# Nanobody designs against the PhiRv1 phage protein

The target was the PhiRv1 phage protein from Mycobacteriaceae.

Target sequence: MPVLSHEARHHRARVAALSRDRGSDDPELTQAQDDLRNAMLRERAKKIVDDWAPLTDQQRQDIAAILLTGSSRGSGDAA

Starting nanobody, numbered sequentially along the chain: DVQLVESGGGSVQAGGSLRLSCAASGRTDSIYLMAWFRQAPGKEREFVVAINVASGLTSYADSVKGRFTISVDNAKDTVYLQMNSLKPEDTAVYYCAAVSLDEETLDFKSYWGLGTQVTVSS

Predicted structure:
């Protein structure tokens, strides 16, 4: 298991706490699971970009942002 | 898995134009980003351009802005690099790259083509 960021660890704790007292369809639990997923995706996008090729810091930021906007295709908005 | 095949490389005189193609095959629905890199002899691989294949959001290296344009065709399985006003310093092997997301594991994976040679003579 890769080491989680502070953000991802926060949301993992939220999921654990809510899972003890809530049903699997609970909206607050679902939101916490989505927050954990998004935090993990941000971490992993950064990792692939950092390992990908020699990039400037600005290029790394731009490419990571491009990667993370692809999952919002249903809304039609670019992030 | 994703396979990438570049084409369109060749030799031109300075000031000329070339159009590179990169065709993706395999699990292409998982591709989020396609990009071009280049590597000249004795130099490190250099970023040229990236595009989000759904939104069209792009980022260009400063050295190619205004001269190079990336585009995605209607099938979204092929990207093009239109290279105008070519200079001898653009001489390099041009590599296509792609980044996919595996939704089951939440892992981004990268793939590289074998490259296509571009030679710009003065």
């Amino acid at each position: 298991m890769p080491v989680l960021s502070h953000e991802a660890r926060h949301h993992r704790a939220r999921v654990a706490a809510l899972s003890r007292d809530r049903g699997s369809d609970d909206p607050e639990l679902t939101q916490a699971q989505d927050d954990l997923r998004n935090a993990m995706l941000r971490e992993r996008a950064k990792k692939i970009v950092d390992d990908w090729a020699p990039l400037t810091d600005q290029q790394r930021q731009d490419i990571a942002a491009i990667l993370l906007t692809g999952s919002s295709r249903g809304s039609g908005d670019a992030a | 898995d994703v396979q990438l095949v570049e084409s369109g490389g060749g030799s031109v005189q300075a000031g000329g134009s070339l159009r590179l193609s990169c065709a993706a095959s395999g699990r292409t629905d998982s591709i989020y980003l396609m990009a071009w890199f280049r590597q000249a002899p004795g130099k490190e691989r250099e970023f040229v351009v990236a595009i989000n294949v759904a939104s069209g959001l792009t980022s260009y290296a400063d050295s190619v802005k205004g001269r190079f344009t990336i585009s995605v065709d209607n099938a979204k399985d092929t990207v093009y690099l239109q290279m105008n006003s070519l200079k001898p310093e653009d001489t390099a092997v041009y590599y296509c790259a792609a980044v996919s997301l595996d939704e089951e594991t939440l892992d981004f994976k990268s793939y590289w083509g074998l490259g296509t040679q571009v030679t710009v003579s003065s």

All structures and binding effects described here were computed and would need confirmation by experiment.

## 1. N52H and L106V

With nanobody edits N52H in CDR2 and L106V in CDR3, predicted binding was essentially unchanged. H52 still touched target I66 but lacked asparagine's hydrogen bonds to the I66 backbone and T69. V106 exchanged target R37 for M40, keeping its L41 contact and backbone hydrogen bond to R44. A new hydrogen bond from nanobody Y32 to the target G70 backbone may have offset the losses. The starting design remained the reference.

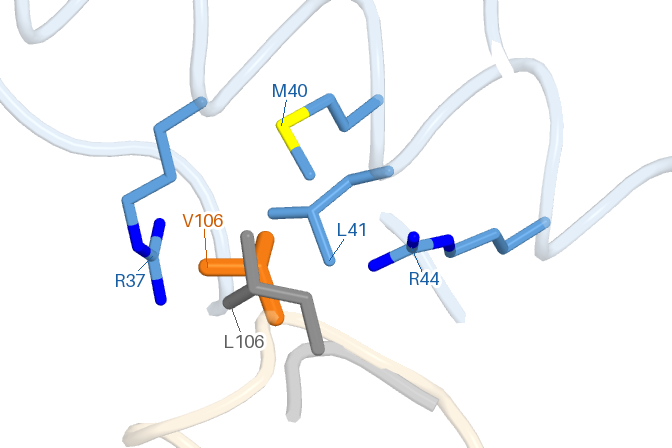
L106V near target R37, M40, L41 and R44, with the old side chain gray, the new one orange and the target's residues blue. Here and below, any dashes link polar atoms that lie close in one sampled model; a bond that most other predictions lack is treated as absent in the text.

## 2. S59G and L106Y

S59G in CDR2 together with L106Y was expected to reduce affinity. Glycine could not supply serine's hydrogen bond to target D62, and tyrosine added bulk and a hydroxyl where leucine had rested against target R37 and L41. No reliable binding arrangement emerged, leaving the cause unresolved.

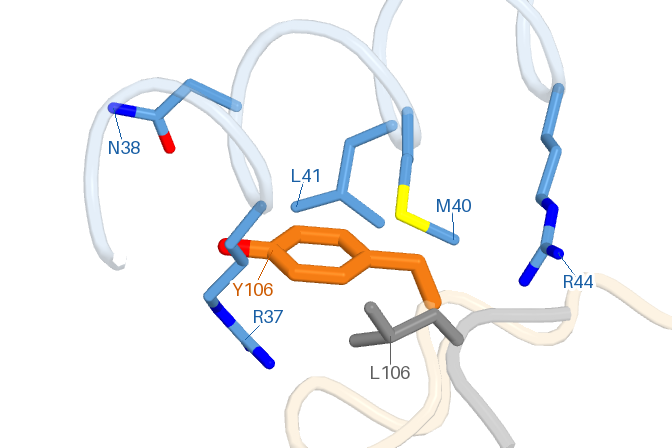
L106Y laid onto the earlier design's pose, near target R37, M40, L41 and R44.

## 3. L33Y

The single CDR1 edit L33Y was expected to give a weaker binder. Leucine had sat against the hydrophobic target residues W52, I66 and L67. The variant could not be placed with confidence, but a larger, rigid ring with a polar tip plausibly fitted this patch poorly.

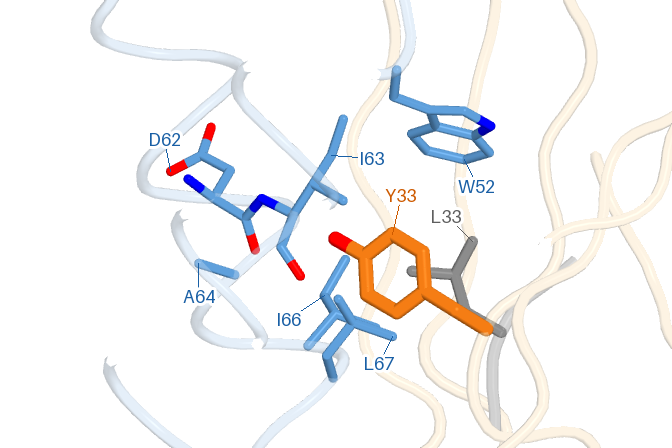
L33Y laid onto the earlier design's pose, among target W52, I63, I66 and L67.

## 4. L33Y and L57V

Predicted binding was sharply reduced when L33Y was combined with L57V in CDR2, and the pose was again uncertain. L57 had contacted target I66. Because the decline exceeded that for L33Y alone, shortening this side chain may have weakened the hydrophobic contact further.

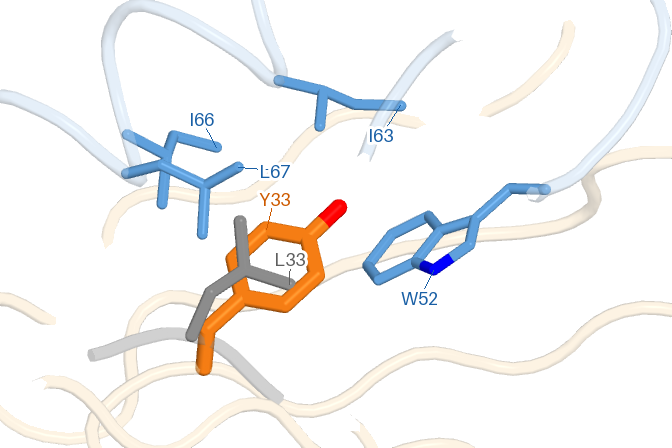
L33Y near target W52, I63, I66 and L67.

## 5. S55R

S55R in CDR2 left predicted binding about the same. Serine had only grazed target T69, whereas arginine lay against it. The added contact brought no evident benefit, perhaps because holding a long, flexible side chain in place has its own cost.

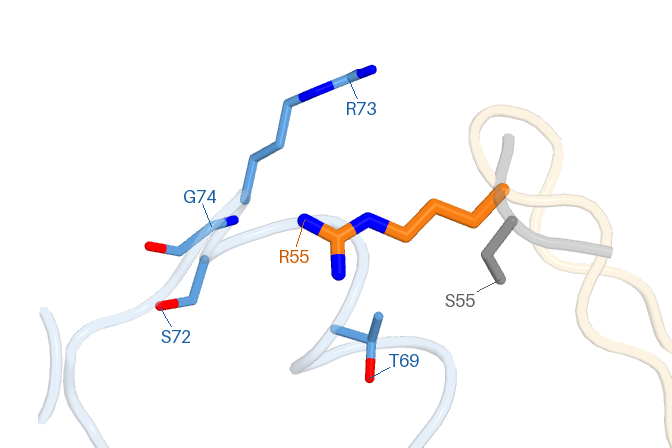
S55R near target T69, S72, R73 and G74.

## 6. I51V and L57I

The design carrying I51V and L57I, both in CDR2, was expected to be a stronger binder. Position 51 stayed in marginal contact with target I66, while I57 lightly touched I66 and T69 in place of leucine's firmer contact with I66. These contacts did not explain the gain. Both edits were carried into the new reference.

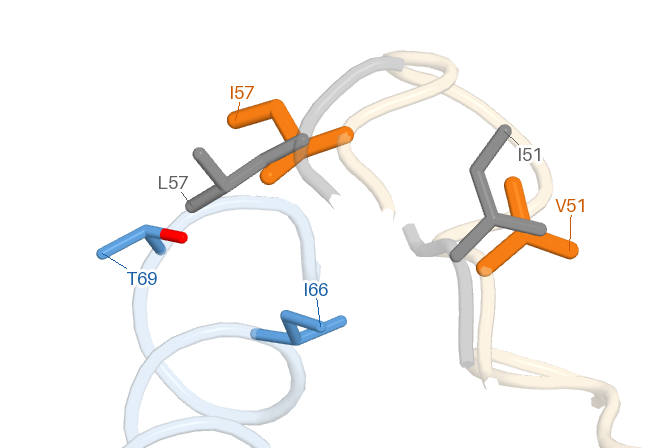
L57I and I51V with target I66 and T69.

## 7. V99I

V99I in CDR3 was expected to enhance affinity. Isoleucine preserved valine's contacts with target W52 and L67 and also reached I48. Its additional carbon probably filled the space between these hydrophobic helix residues more completely while keeping valine's branching next to the backbone. This design became the reference.

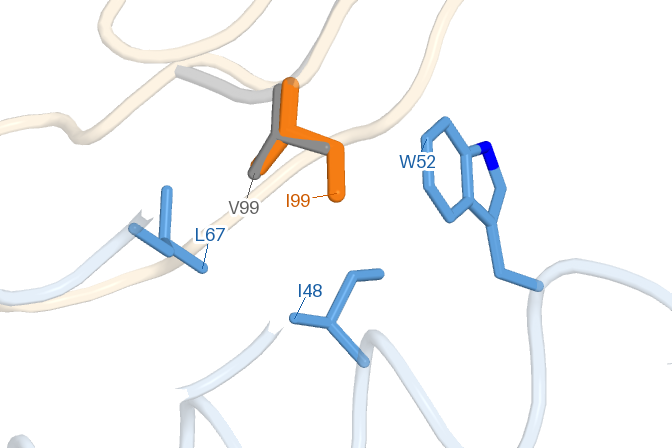
V99I against target I48, W52 and L67.

## 8. I99L and L106G

Combining I99L with L106G was expected to produce a much weaker binder. Leucine altered the branching of the side chain facing target I48, W52 and L67, and glycine removed the one covering target R37, M40 and L41. Either change could have disrupted packing, and the model found no dependable pose.

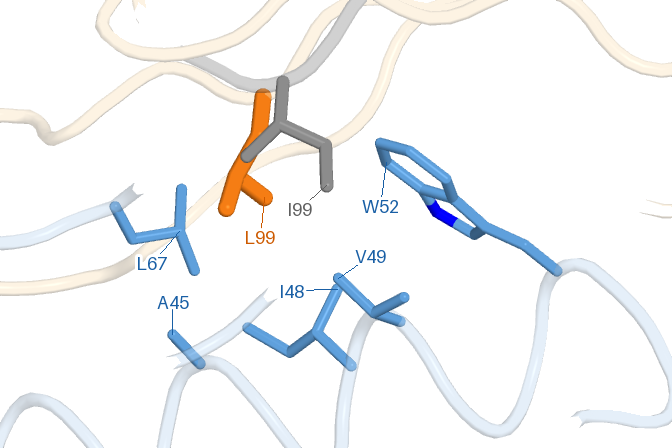
I99L near target A45, I48, V49, W52 and L67.

## 9. V51Y and L106F

Predicted binding was reduced by V51Y with L106F. Y51 made no consistent target contact, where valine had brushed I66. F106 retained leucine's contacts with target R37, M40 and L41 and the backbone hydrogen bond to R44. The contacts thus offered little explanation, although either ring may have been too bulky for its site.

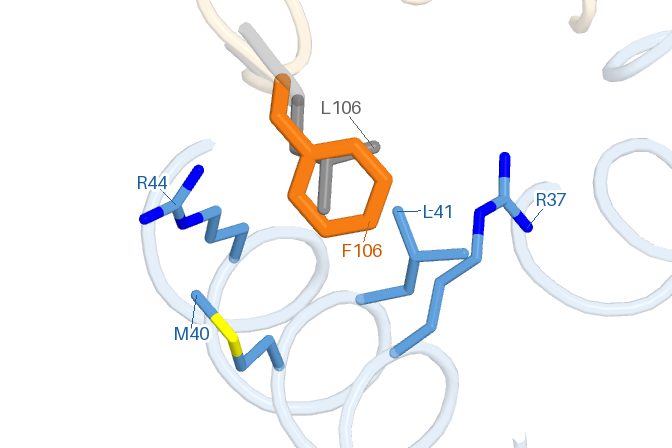
L106F beside target R37, M40, L41 and R44.

## 10. G56R and K109S

G56R in CDR2 and K109S in CDR3 together improved predicted binding. Position 56 had no persistent target contact before or after, and position 109 remained at the fringe of target I48. The effect may have been indirect, through loop shape or charge placement, and could not be assigned to either edit. Both entered the reference.

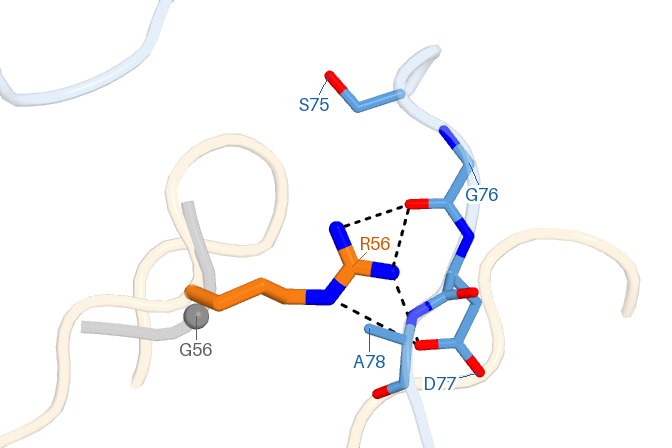
G56R with target S75, G76, D77 and A78.

## 11. I31G and L106M

I31G in CDR1, paired with L106M, was expected to lower affinity. The backbone hydrogen bond between nanobody residue 31 and target R73 disappeared, leaving glycine only faint contacts with target L67 and S71. M106 kept target R37, L41 and R44 but lost M40. Nanobody Y32 also stopped packing against target S71, consistent with glycine loosening CDR1, though the edits were not separated.

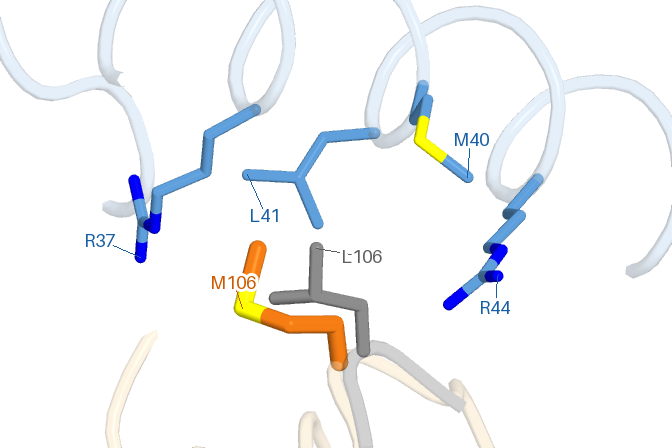
L106M near target R37, M40, L41 and R44.

## 12. I99V and D107E

A weaker binder was expected from the CDR3 edits I99V and D107E. Valine gave up the contact with target I48, while glutamate maintained aspartate's salt bridge to target R44. Nanobody N52 and S55 also lost hydrogen bonds to target T69. The decline agreed with the advantage of isoleucine in design 7, although E107 may have contributed.

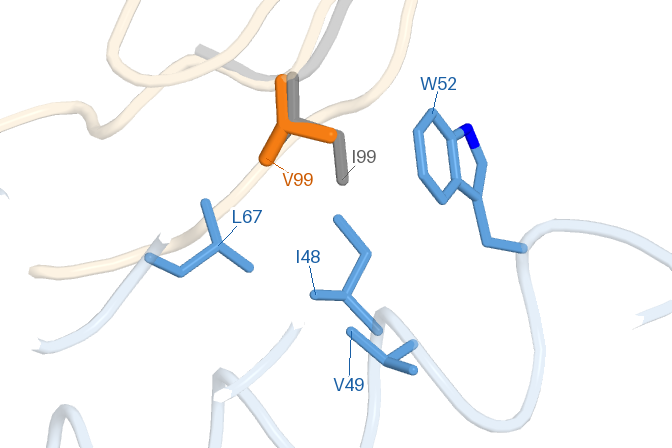
I99V beside target I48, V49, W52 and L67.

## 13. V51I and S100T

V51I with the CDR3 edit S100T made little difference to predicted binding. Position 51 still only skimmed target I66, and neither serine nor threonine at 100 engaged the target consistently. Nanobody I57 took over from N52 in packing against target I66. The result suggested that both edited positions tolerated conservative changes.

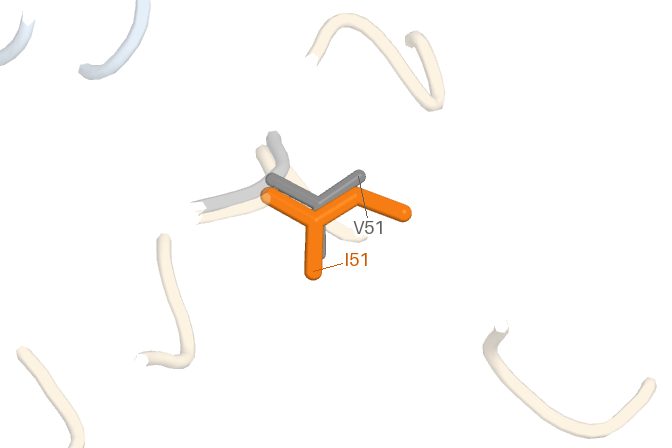
V51I, with no target residue close enough to be drawn.

## 14. Y32W and I99D

Y32W in CDR1 with I99D was expected to reduce affinity greatly. The pose shifted, and W32 left tyrosine's contacts with the target G70–S72 loop to lie against L41, R44 and L67. D99 formed a salt bridge with target R44 and still touched I48, but lost W52 and L67. Nanobody N52 lost its hydrogen bonds as well. A charge probably suited the hydrophobic site poorly despite the salt bridge, though tryptophan's share of the loss was unknown.

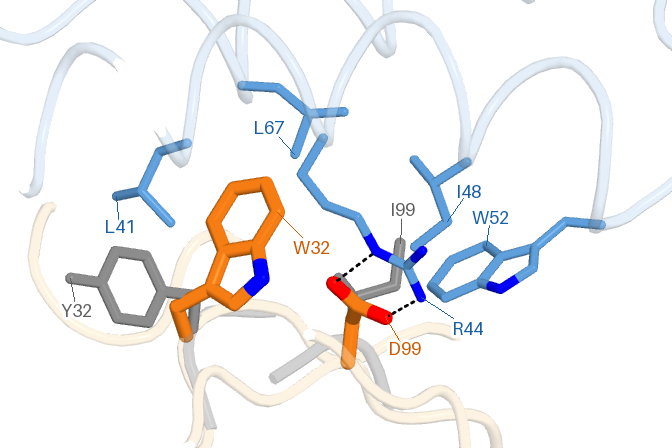
Y32W and I99D with target L41, R44, I48, W52 and L67, the old binder laid onto the new pose.

## 15. D29S and V51I

Predicted binding held roughly steady with D29S in CDR1 and V51I. Aspartate had been only loosely associated with target S72 and R73, and serine kept a light touch on R73, so the negative charge appeared dispensable. I51 remained peripheral to target I66. This second neutral result with I51 pointed to L57I as the likelier source of the gain in design 6.

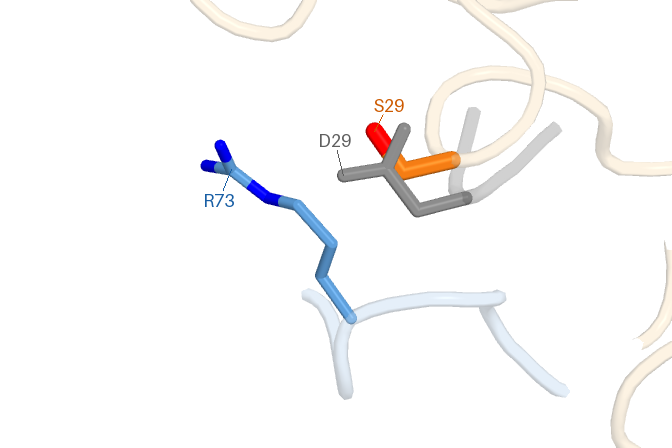
D29S near target R73.

## 16. R56V and L106H

R56V and L106H were expected to yield a far weaker binder. Position 56 still made no lasting target contact. H106 kept target R37 and the backbone hydrogen bond to R44 but lost M40 and L41, and nanobody F108 lost target L67. The polar ring was plausibly a poor substitute for leucine on this greasy surface, though removing R56 may also have mattered.

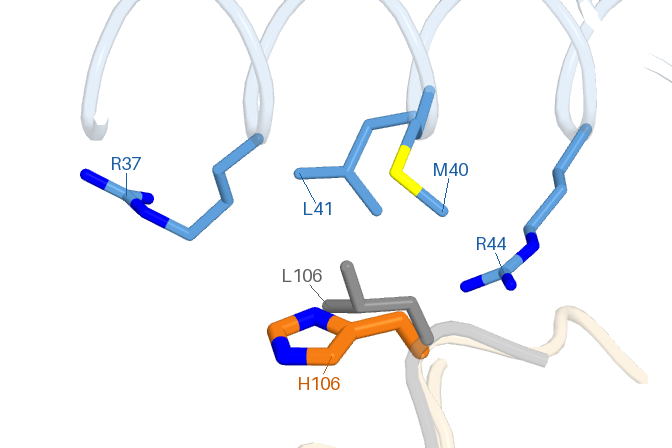
L106H beside target R37, M40, L41 and R44.

## 17. D29S and Y32V

D29S with Y32V was expected to leave affinity about level. S29 had no regular target contact. V32 retained target L67 but lost tyrosine's contacts with G70–S72, including a hydrogen bond to the S71 backbone. Nanobody N52 also lost hydrogen bonds to target L67 and T69. The absence of a penalty suggested that these interactions were of secondary importance.

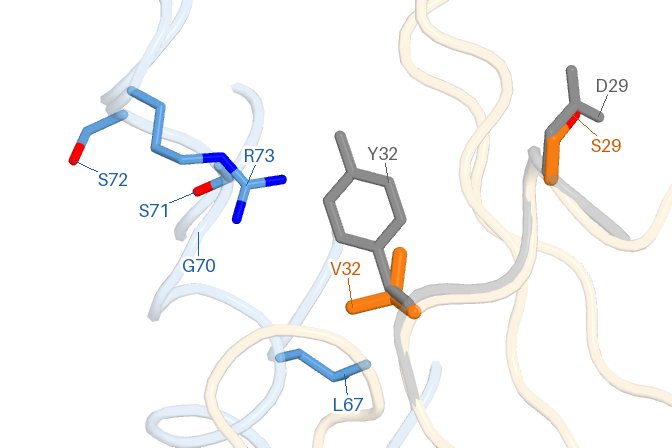
Y32V and D29S near target L67, G70, S71, S72 and R73.

## The final design

Design 10 was the best overall, carrying I51V, G56R, L57I, V99I and K109S. It was expected to be a much stronger binder than the starting nanobody, and its interface was modelled with moderate confidence.

Final sequence: DVQLVESGGGSVQAGGSLRLSCAASGRTDSIYLMAWFRQAPGKEREFVVAVNVASRITSYADSVKGRFTISVDNAKDTVYLQMNSLKPEDTAVYYCAAISLDEETLDFSSYWGLGTQVTVSS

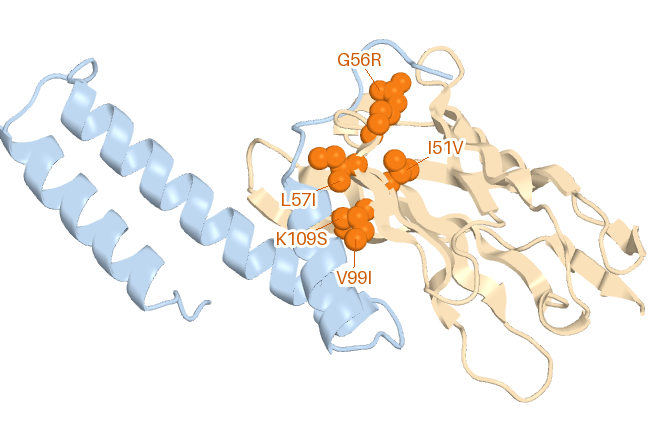
The final complex, with the target pale blue, the nanobody pale orange and side chains that differ from the start as orange spheres.

## What the predictions favored

The predictions favored close hydrophobic coverage of the target's helices. Nanobody L33, A35, F37, A97, I99 and W112 surrounded target W52, while F47 covered target L55 and I63, and F108 spanned target L41, A45, I48 and L67. The clearest preferences, each supported by a single edit, were for leucine over tyrosine at nanobody position 33 and isoleucine over valine at 99.

At nanobody position 106, a medium-sized aliphatic side chain appeared to suit target M40 and L41. Leucine was retained and valine tolerated, whereas designs with glycine, methionine, histidine, phenylalanine or tyrosine fared worse, always alongside another edit.

Polar contacts bordered this core. Nanobody D107, E103 and D77 paired with target R44, R37 and R73, respectively, suggesting a role for acidic side chains at the rim. Nanobody I57, R56 and S109 came from favorable pairs of edits whose mechanism remained unclear. The predictions argued against added bulk at position 33 and, less directly, against a charge at 99 or glycine at 31 and 106.